Side-chain swaps in a minibinder against a Thiolapillus DUF1566 protein

Target, a DUF1566 domain-containing protein from Thiolapillus sp. (possibly a single domain of it): YQMGGRLAGNIDWRVSYIVTPRFTDNTDGTVTDNLTGLIWLKNANCIADNTGFDNSGTPNDGMVTWQQALDFVRGLNAALYDCKDGSNGGSAQTDWRMPNYNELLSVFDPSENDPALPTDHPFSNVQAERYWSSSTGVGVNEKDAFVVDPGSGNGTGNPKSMFLYLWPVRGGKSLP

Starting binder, 68 residues: MEYPEVTEEQLKKLLKKRGGSFEDVMSRLISAKFEDELKSQTVYLKDNKSVDAFIKGNEILFDYYTYN

A model of the two together, with the target as the first chain:
């Protein structure tokens, strides 16, 4: 009797589940992904105008270390920051997090490119460089975190000391 | 093999009929542990059955299995 269904059993049925529309703009600076129930900041570079987090040498580009990205999320949840773009995104919610690798992969569609999102997506400021996830390497790779490239929707590992982008997310549990 | 499309209501009925829950599968899929995780989750059901859920682009695919 084995664990893992694909290895030991026969597929009795299979189905696909699609939701249309994929995204709902909540008009409060957040967007709901209707497929997963995840709620993203509408502004995919909200940190860019929040001084004190941008150490990349290019002022206000939003590229931060992995730890700085976590610190910003903590600040959002403490109502210390907002996206400073008039959207009110992040100012009313206290349950933001850096997305884990699976969550970050889920928002992109690898059949699209540059960015790997539908042409009519409701997000703003999606950057052309990699985004941090909260998923870290293990053992000798503990200095790395997994990242996703919005150009392709594919992921890899990068040293936490690099300067990359942050896209906070919330929700996903027990949502219809 | 192709995946026939289902509505949310049909999918909820399919899972409930086998002792599963759409909300439980979705919650587990999104909450999967990182770095060693795939875009998939296996949920074990009654009577040696399970369902795998996979996110693929704009859809979630479900494979329902019976074990020996």
């Amino acid at each position: 009797y084995q664990m893992g269904g694909r290895l030991a059993g026969n597929i009795d049925w299979r189905v696909s589940y699609i939701v249309t529309p994929r995204f709902t703009d909540n008009t409060d600076g957040t967007v709901t992904d209707n497929l997963t129930g995840l709620i993203w900041l509408k502004n995919a570079n909200c940190i860019a105008d929040n001084t004190g987090f941008d150490n990349s040498g290019t002022p206000n580009d939003g590229m931060v270390t992995w730890q700085q990205a976590l610190d910003f999320v903590r600040g959002l949840n403490a109502a210390l920051y907002d996206c400073k773009d008039g959207s009110n995104g992040g100012s009313a919610q206290t349950d933001w997090r850096m997305p884990n690798y699976n969550e970050l992969l889920s928002v992109f569609d690898p059949s699209e490119n540059d960015p790997a999102l539908p042409t009519d997506h409701p997000f703003s400021n999606v950057q052309a460089e990699r985004y941090w996830s909260s998923s870290t390497g293990v053992g000798v790779n503990e200095k790395d975190a997994f990242v996703v490239d919005p150009g392709s929707g594919n992921g890899t590992g990068n040293p936490k000391s690099m300067f990359l982008y942050l896209w906070p997310v919330r929700g996903g549990k027990s949502l219809p | 093999m192709e995946y026939p499309e289902v509505t949310e209501e049909q999918l909820k009925k399919l899972l409930k009929k086998r002792g599963g829950s759409f909300e439980d599968v979705m919650s587990r899929l999104i909450s999967a542990k990182f770095e060693d995780e795939l875009k998939s989750q296996t949920v074990y059901l009654k009577d040696n059955k399970s369902v795998d859920a996979f996110i693929k682009g704009n859809e979630i695919l479900f494979d329902y299995y019976t074990y020996n």

The site centres on the target strand from Asn10 to Ile18. The binder's third strand pairs with it through backbone hydrogen bonds, while the binder's opening loop and first helix lie against it. Nearby, the binder's second helix meets target Thr36, Leu38 and a helix bearing Asn102, Glu103 and Ser106.

Nothing here is measured: the structures are predicted, and each effect on binding is a computed judgement of the modelled interface. Every step is made on, and compared with, the best design so far, initially the starting binder.

Step 1. What do p.Tyr3Thr and p.Glu8Ala do together? Binder Tyr3, in the opening loop, lies along target Arg14, Val15 and Ser16 and hydrogen-bonds to the arginine. Binder Glu8, in the first helix, touches and hydrogen-bonds to target Tyr17.

Result: The pair is expected to reduce affinity and is dropped. The variant cannot be placed reliably on the target. Both new side chains are shorter and may fail to reach the old partners.

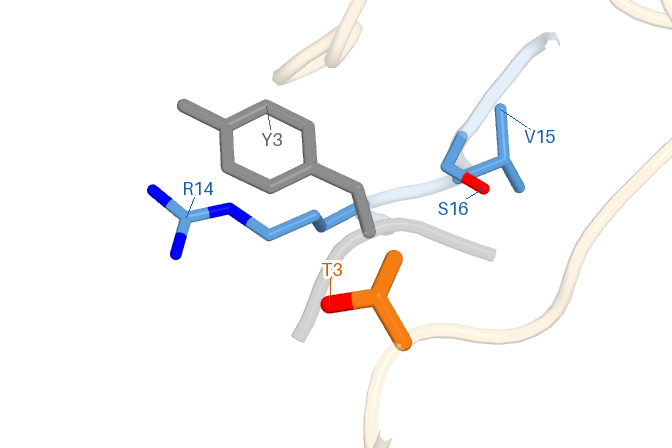
Binder swap p.Tyr3Thr, with the old side chain gray, the new one orange, and target Arg14, Val15 and Ser16 blue. Each close-up shows one of several predicted models, with close polar atoms joined by dashes; only those that persist from model to model count as bonds in the text.

Step 2. How does p.Asp52Glu fare? In the binder's second strand, Asp52 rests against target Arg6 and forms a salt bridge with it.

Result: Reduced affinity is expected, so Asp52 stays. No dependable binding geometry emerges. Glutamate keeps the charge but adds a methylene group, which suggests that the placement of the charge matters here.

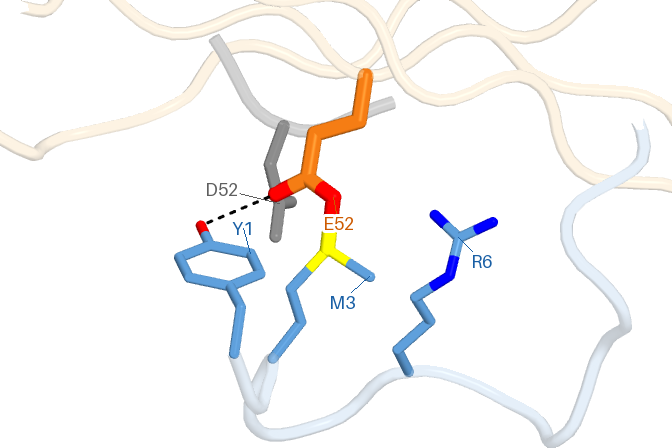
Binder swap p.Asp52Glu with target Tyr1, Met3 and Arg6.

Step 3. What follows from p.Phe22Gln? Phe22 extends from the binder's second helix to meet target Tyr17.

Result: This swap is expected to reduce affinity sharply and is discarded. The new contacts are uncertain, but a polar amide is probably a poor substitute for a hydrophobic ring beside that tyrosine.

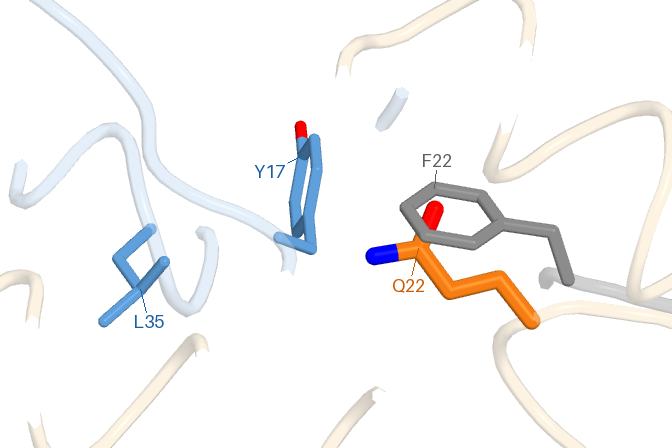
Binder swap p.Phe22Gln with target Tyr17 and Leu35.

Step 4. What is the effect of p.Asn48Lys? Asn48 sits in the loop before the binder's second strand and makes no consistent contact with the target.

Result: A large reduction in affinity is expected, and Asn48 remains. The complex is poorly defined, and contacts do not explain the loss. Asparagine adopts turn conformations that most residues resist, so it may support the binder's own shape.

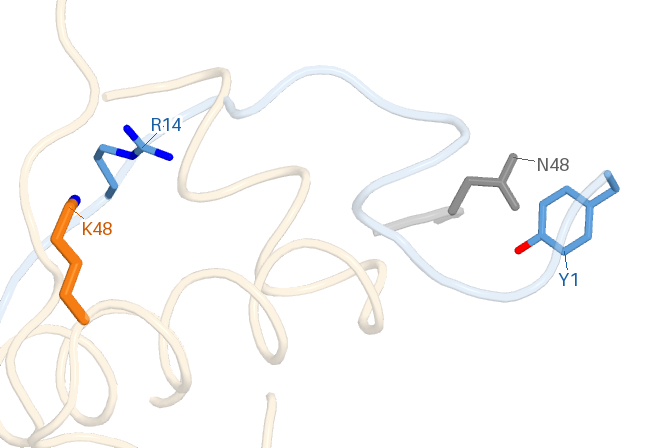
Binder swap p.Asn48Lys with target Tyr1 and Arg14.

Step 5. What happens with p.Phe34Ser and p.Lys39Ile? Binder Phe34, in the second helix, has no regular target partner. Binder Lys39, in the following loop, touches target Leu105 and hydrogen-bonds to its backbone.

Result: Affinity is expected to stay about the same, and neither swap is kept. Binder Ser34 also lacks a partner, while Ile39 lies against target Asn102 and Leu105 without the hydrogen bond. The added packing may offset the lost bond.

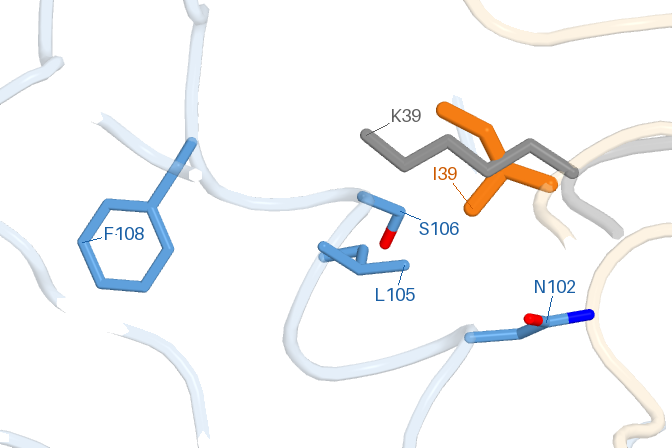
Binder swap p.Lys39Ile with target Asn102, Leu105, Ser106 and Phe108.

Step 6. How does the design respond to p.Phe62Tyr? Phe62, in the binder's third strand, pairs its backbone with target Val15 and sets its ring against target Val15 and Tyr17.

Result: The swap is expected to reduce affinity greatly and is set aside. No trustworthy arrangement is predicted. Tyrosine adds only a hydroxyl, so the ring may occupy a space with neither room nor a partner for a polar group.

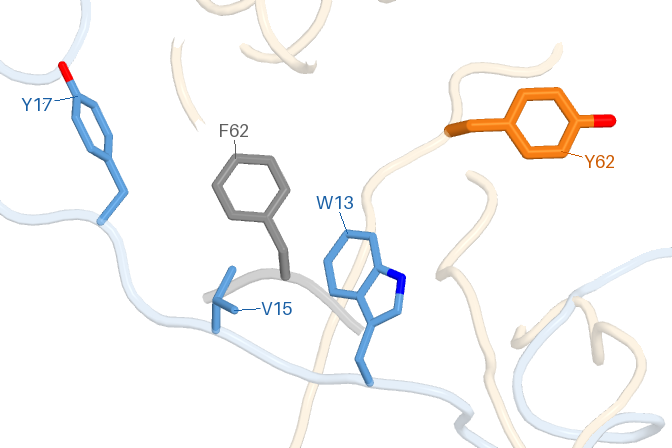
Binder swap p.Phe62Tyr with target Trp13, Val15 and Tyr17.

Step 7. What if p.Tyr3Thr comes with p.Val6Leu? In the binder's opening loop, Tyr3 covers target Arg14 through Ser16, while Val6 touches target Val15 and pairs its backbone with target Ser16.

Result: Together they are expected to reduce affinity, and both are dropped. The binder's placement is unclear. The similar outcome in step 1 casts suspicion on the shared threonine, although neither step tests it alone.

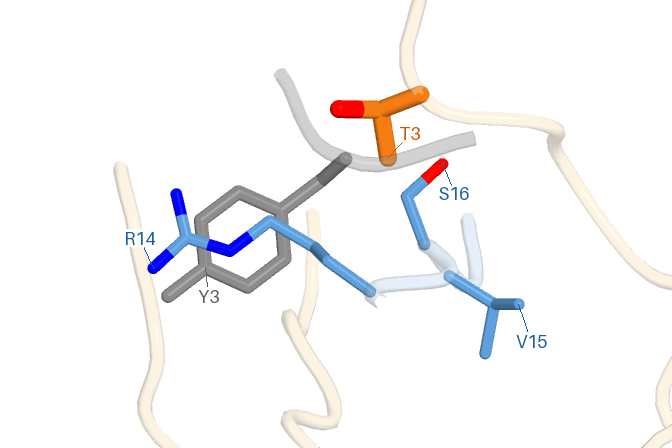
Binder swap p.Tyr3Thr beside target Arg14, Val15 and Ser16.

Step 8. Where do p.Gly57Tyr and p.Asp63Glu lead? The backbone of binder loop residue Gly57 hydrogen-bonds to target Arg22. Binder Asp63, in the third strand, lies against target Arg14 in a salt bridge.

Result: Expected affinity is much reduced, so neither is retained. The new contacts cannot be read reliably. Replacing glycine may strain the turn, and lengthening the acid may disturb the salt bridge; either could be responsible.

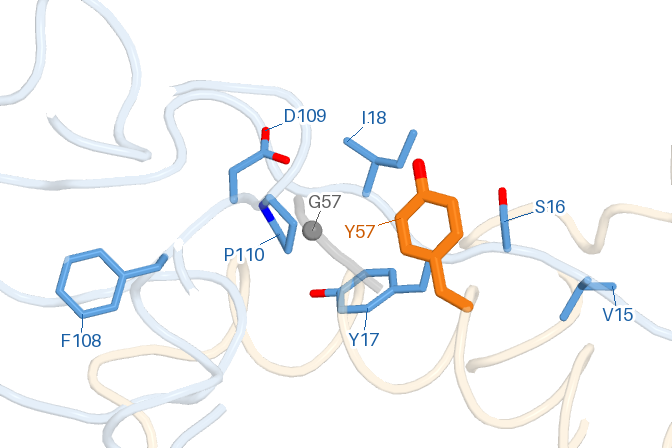
Binder swap p.Gly57Tyr with target Val15 to Ile18 and Phe108 to Pro110.

Step 9. What comes of p.Ala32Gln with p.Ile60Gln? Binder Ala32, in the second helix, only grazes target Asn100 and Asn102. Binder Ile60, in the third strand, pairs its backbone with target Tyr17 and touches target Leu35.

Result: The combination is expected to reduce affinity strongly and is discarded. It yields no convincing complex. Losing a hydrophobic, strand-favoring isoleucine is a plausible cause, though the larger side chain at binder position 32 may contribute.

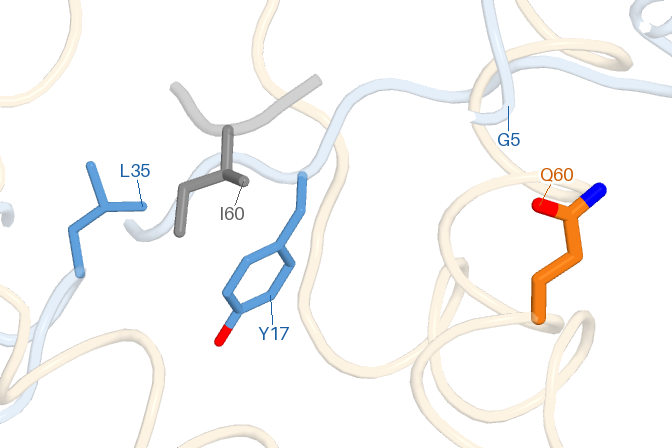
Binder swap p.Ile60Gln with target Gly5, Tyr17 and Leu35.

Step 10. How do p.Phe22Leu and p.Tyr44Ser compare with the best design so far? Binder Phe22 contacts target Tyr17, and Tyr44, in the binder's first strand, brushes target Met3 and Gly4.

Result: A steep reduction in affinity is expected, and both rings stay. The bound position is unresolved. Leucine is hydrophobic but lacks a flat face for target Tyr17, and losing binder Tyr44 could separately loosen the fold.

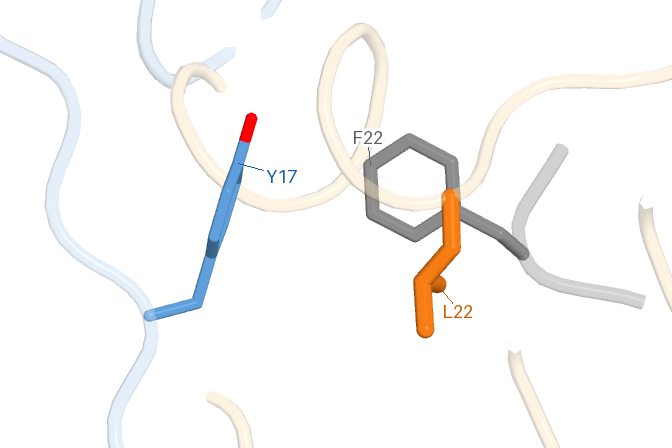
Binder swap p.Phe22Leu with target Tyr17.

Step 11. What does p.Met1Arg do? Met1, at the tip of the binder's opening loop, leans on target Arg14.

Result: Expected affinity is essentially unchanged, and Met1 stays. Binder Arg1 only skims target Arg14, while a salt bridge appears between binder Lys49 and target Asp12. These changes may cancel, or the chain end may simply matter little.

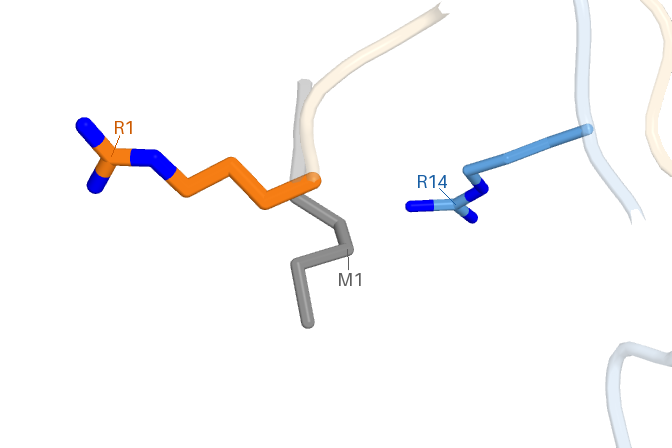
Binder swap p.Met1Arg with target Arg14.

Step 12. What about p.Phe22Lys with p.Asn48Met? The ring of binder Phe22 meets target Tyr17, whereas binder Asn48 has no lasting target contact.

Result: These swaps are expected to reduce affinity greatly and are dropped. No reliable interface is predicted. As in steps 3 and 4, lost aromatic packing and a disturbed turn are possible causes, but their shares cannot be separated.

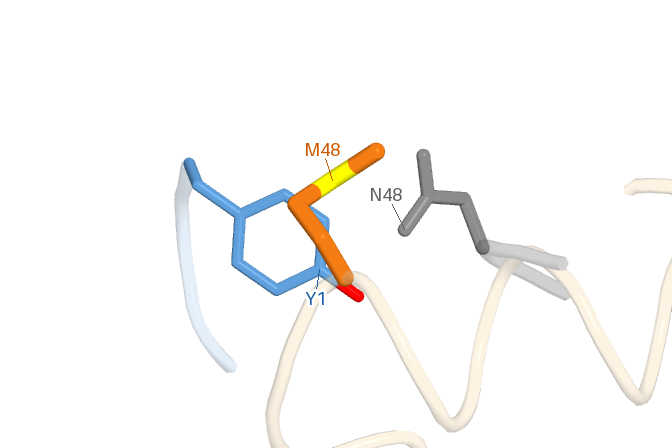
Binder swap p.Asn48Met with target Tyr1.

Step 13. What happens with p.Lys33Tyr and p.Phe34Leu? Lys33 and Phe34 are neighbours in the binder's second helix, and neither touches the target consistently.

Result: The pair is expected to enhance affinity greatly, and both swaps are carried forward. The binder shifts on the target. Its Tyr33 settles against target Thr36 and Ser106, and its Leu34 meets target Thr36, Leu38 and Glu103, with a backbone hydrogen bond to target Asn102.

Binder Ile30 trades target Leu38 and Glu103 for Leu35, and binder Lys39 stops packing against target Leu105. The backbone of binder Glu35 now bonds to target Asn102, and binder Lys49 forms a salt bridge with target Asp12. The helix probably fits this patch more closely, though neither swap can be credited alone.

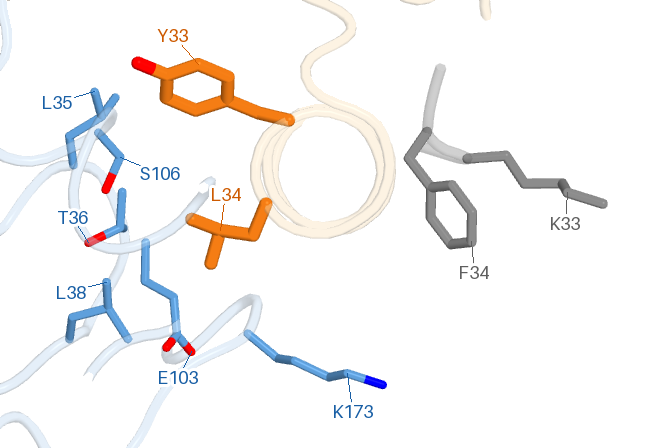
Binder swaps p.Lys33Tyr and p.Phe34Leu with target Leu35, Thr36, Leu38, Glu103, Ser106 and Lys173.

Step 14. How do p.Glu2Asp and p.Leu34Asn fare? Binder Glu2, in the opening loop, lightly touches target Arg14. Binder Leu34 sits against target Thr36, Leu38 and Glu103, its backbone bonded to target Asn102.

Result: They are expected to reduce affinity sharply and are not kept. Binder Asp2 remains marginal, and Asn34 only grazes target Asn100 and Glu103. The contacts that binder Ile30, Glu35 and Lys49 gain in step 13 disappear. Loss of leucine's nonpolar packing is the likelier cause, although it is not isolated.

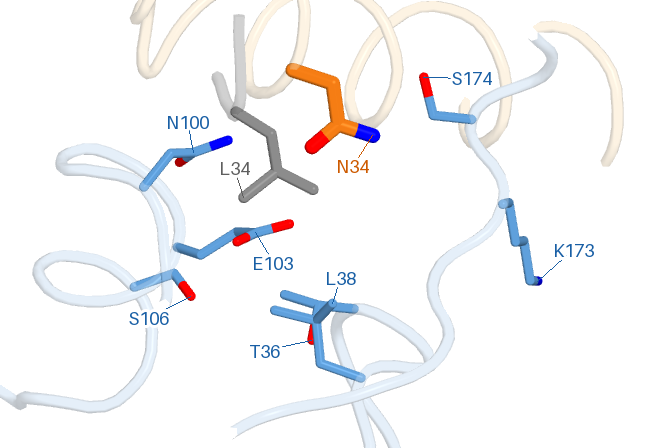
Binder swap p.Leu34Asn with target Thr36, Leu38, Asn100, Glu103, Ser106, Lys173 and Ser174.

Step 15. What follows from p.Ser27Asn with p.Phe62Ser? Binder Ser27, in the second helix, has no persistent target partner. Binder Phe62 pairs its backbone with target Val15 and rests on target Tyr17.

Result: Much reduced affinity is expected, and both swaps are discarded. The geometry of the complex is uncertain. Taken with step 6, this suggests that binder position 62 needs a large, wholly nonpolar side chain, though Asn27 may also play a part.

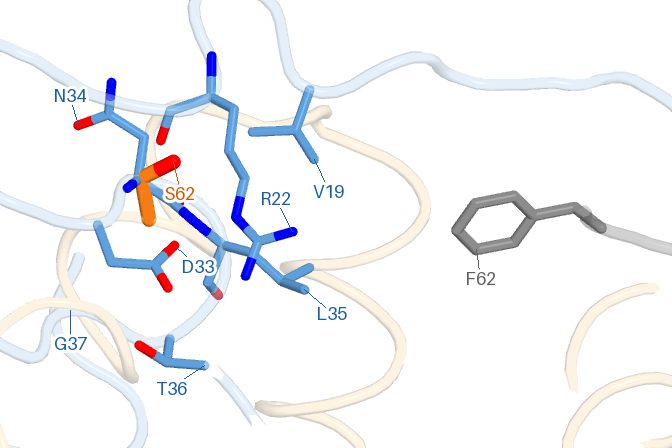
Binder swap p.Phe62Ser with target Val19, Arg22 and Asp33 to Gly37.

Step 16. What is the effect of p.Tyr3Ile? Binder Tyr3 still spans target Arg14, Val15 and Ser16 and hydrogen-bonds to the arginine.

Result: On its own, this swap is expected to reduce affinity greatly, so Tyr3 stays. The variant has no clear placement. Isoleucine, like threonine, branches near the backbone and probably cannot replace a broad ring with a hydroxyl at its far end.

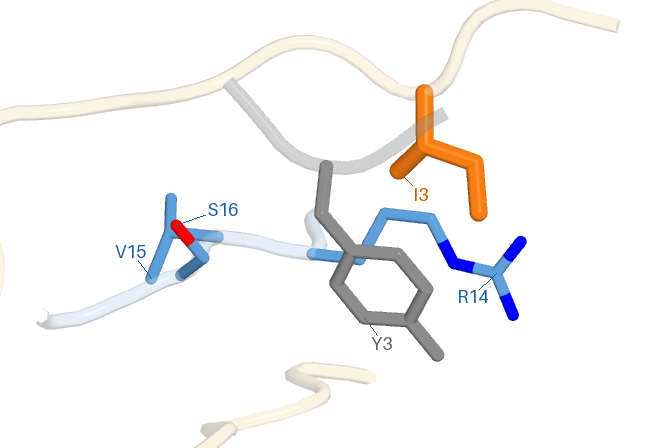
Binder swap p.Tyr3Ile with target Arg14, Val15 and Ser16.

Step 17. Where do p.Met1Asn and p.Glu35Tyr lead? In the best design so far, binder Met1 has no settled target contact, and Glu35, in the second helix, bonds through its backbone to target Asn102.

Result: The pair is expected to reduce affinity strongly and is dropped. No dependable complex is predicted, and the old contacts offer little explanation, since tyrosine could in principle make the same backbone bond.

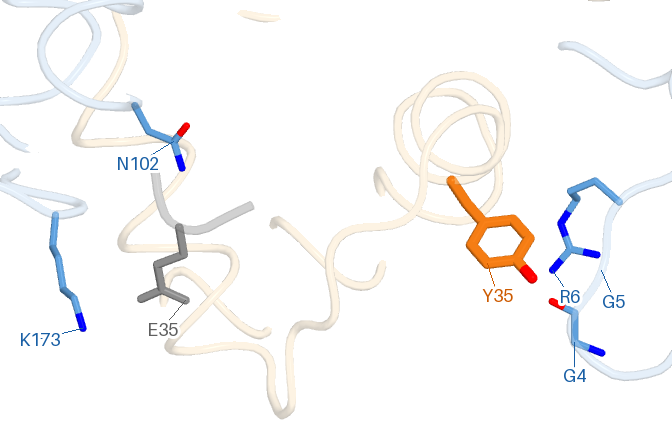
Binder swap p.Glu35Tyr with target Gly4, Gly5, Arg6, Asn102 and Lys173.

Step 18. What does p.Glu37Gly do? Glu37, in the loop after the binder's second helix, makes only glancing contact with target Asn102 and Leu105.

Result: The swap is expected to enhance affinity greatly and is kept. Binder Gly37 merely brushes target Asn102, and the backbone of binder Leu34 loses its bond to that residue, so contacts do not explain the gain. Glycine may let the loop bend with less strain.

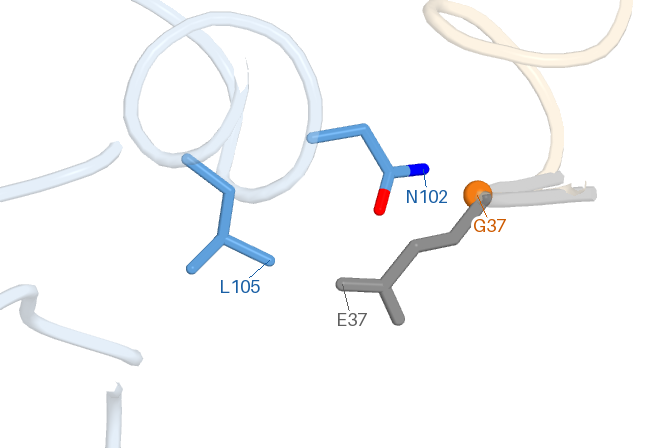
Binder swap p.Glu37Gly with target Asn102 and Leu105.

The best design overall carries p.Lys33Tyr, p.Phe34Leu and p.Glu37Gly, which together are expected to enhance affinity greatly over the start.

Final binder: MEYPEVTEEQLKKLLKKRGGSFEDVMSRLISAYLEDGLKSQTVYLKDNKSVDAFIKGNEILFDYYTYN

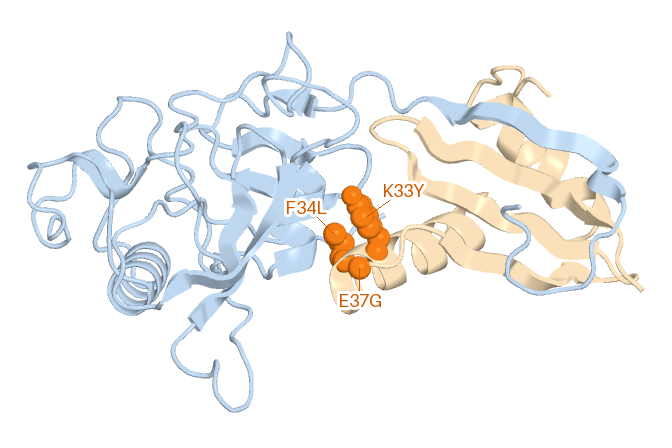
The whole final complex, with the target pale blue, the binder pale orange and side chains that differ from the start as orange spheres.

Against this target, the predictions favor a binder that pairs a strand with target Asn10 to Val19 and flanks it with aromatic side chains: tyrosine at binder position 3 over target Arg14 to Ser16, and phenylalanines at binder positions 22 and 62 against target Tyr17. They favor aspartate at binder position 52 for target Arg6. On the weaker evidence of paired swaps, they also favor keeping binder Asp63 for target Arg14 and hydrophobic Ile60 for target Leu35.

At the patch formed by target Thr36, Leu38, Glu103 and Ser106, the predictions prefer binder Tyr33 and Leu34 together, with glycine at position 37 in the following loop. They disfavor variants that put polar side chains in place of binder Phe22, Leu34, Ile60 or Phe62, remove the ring at position 3, or lengthen the salt-bridging aspartates. They also advise caution with binder loop residues such as Asn48 and, less certainly, Gly57, since a side chain can matter to predicted affinity without touching the target.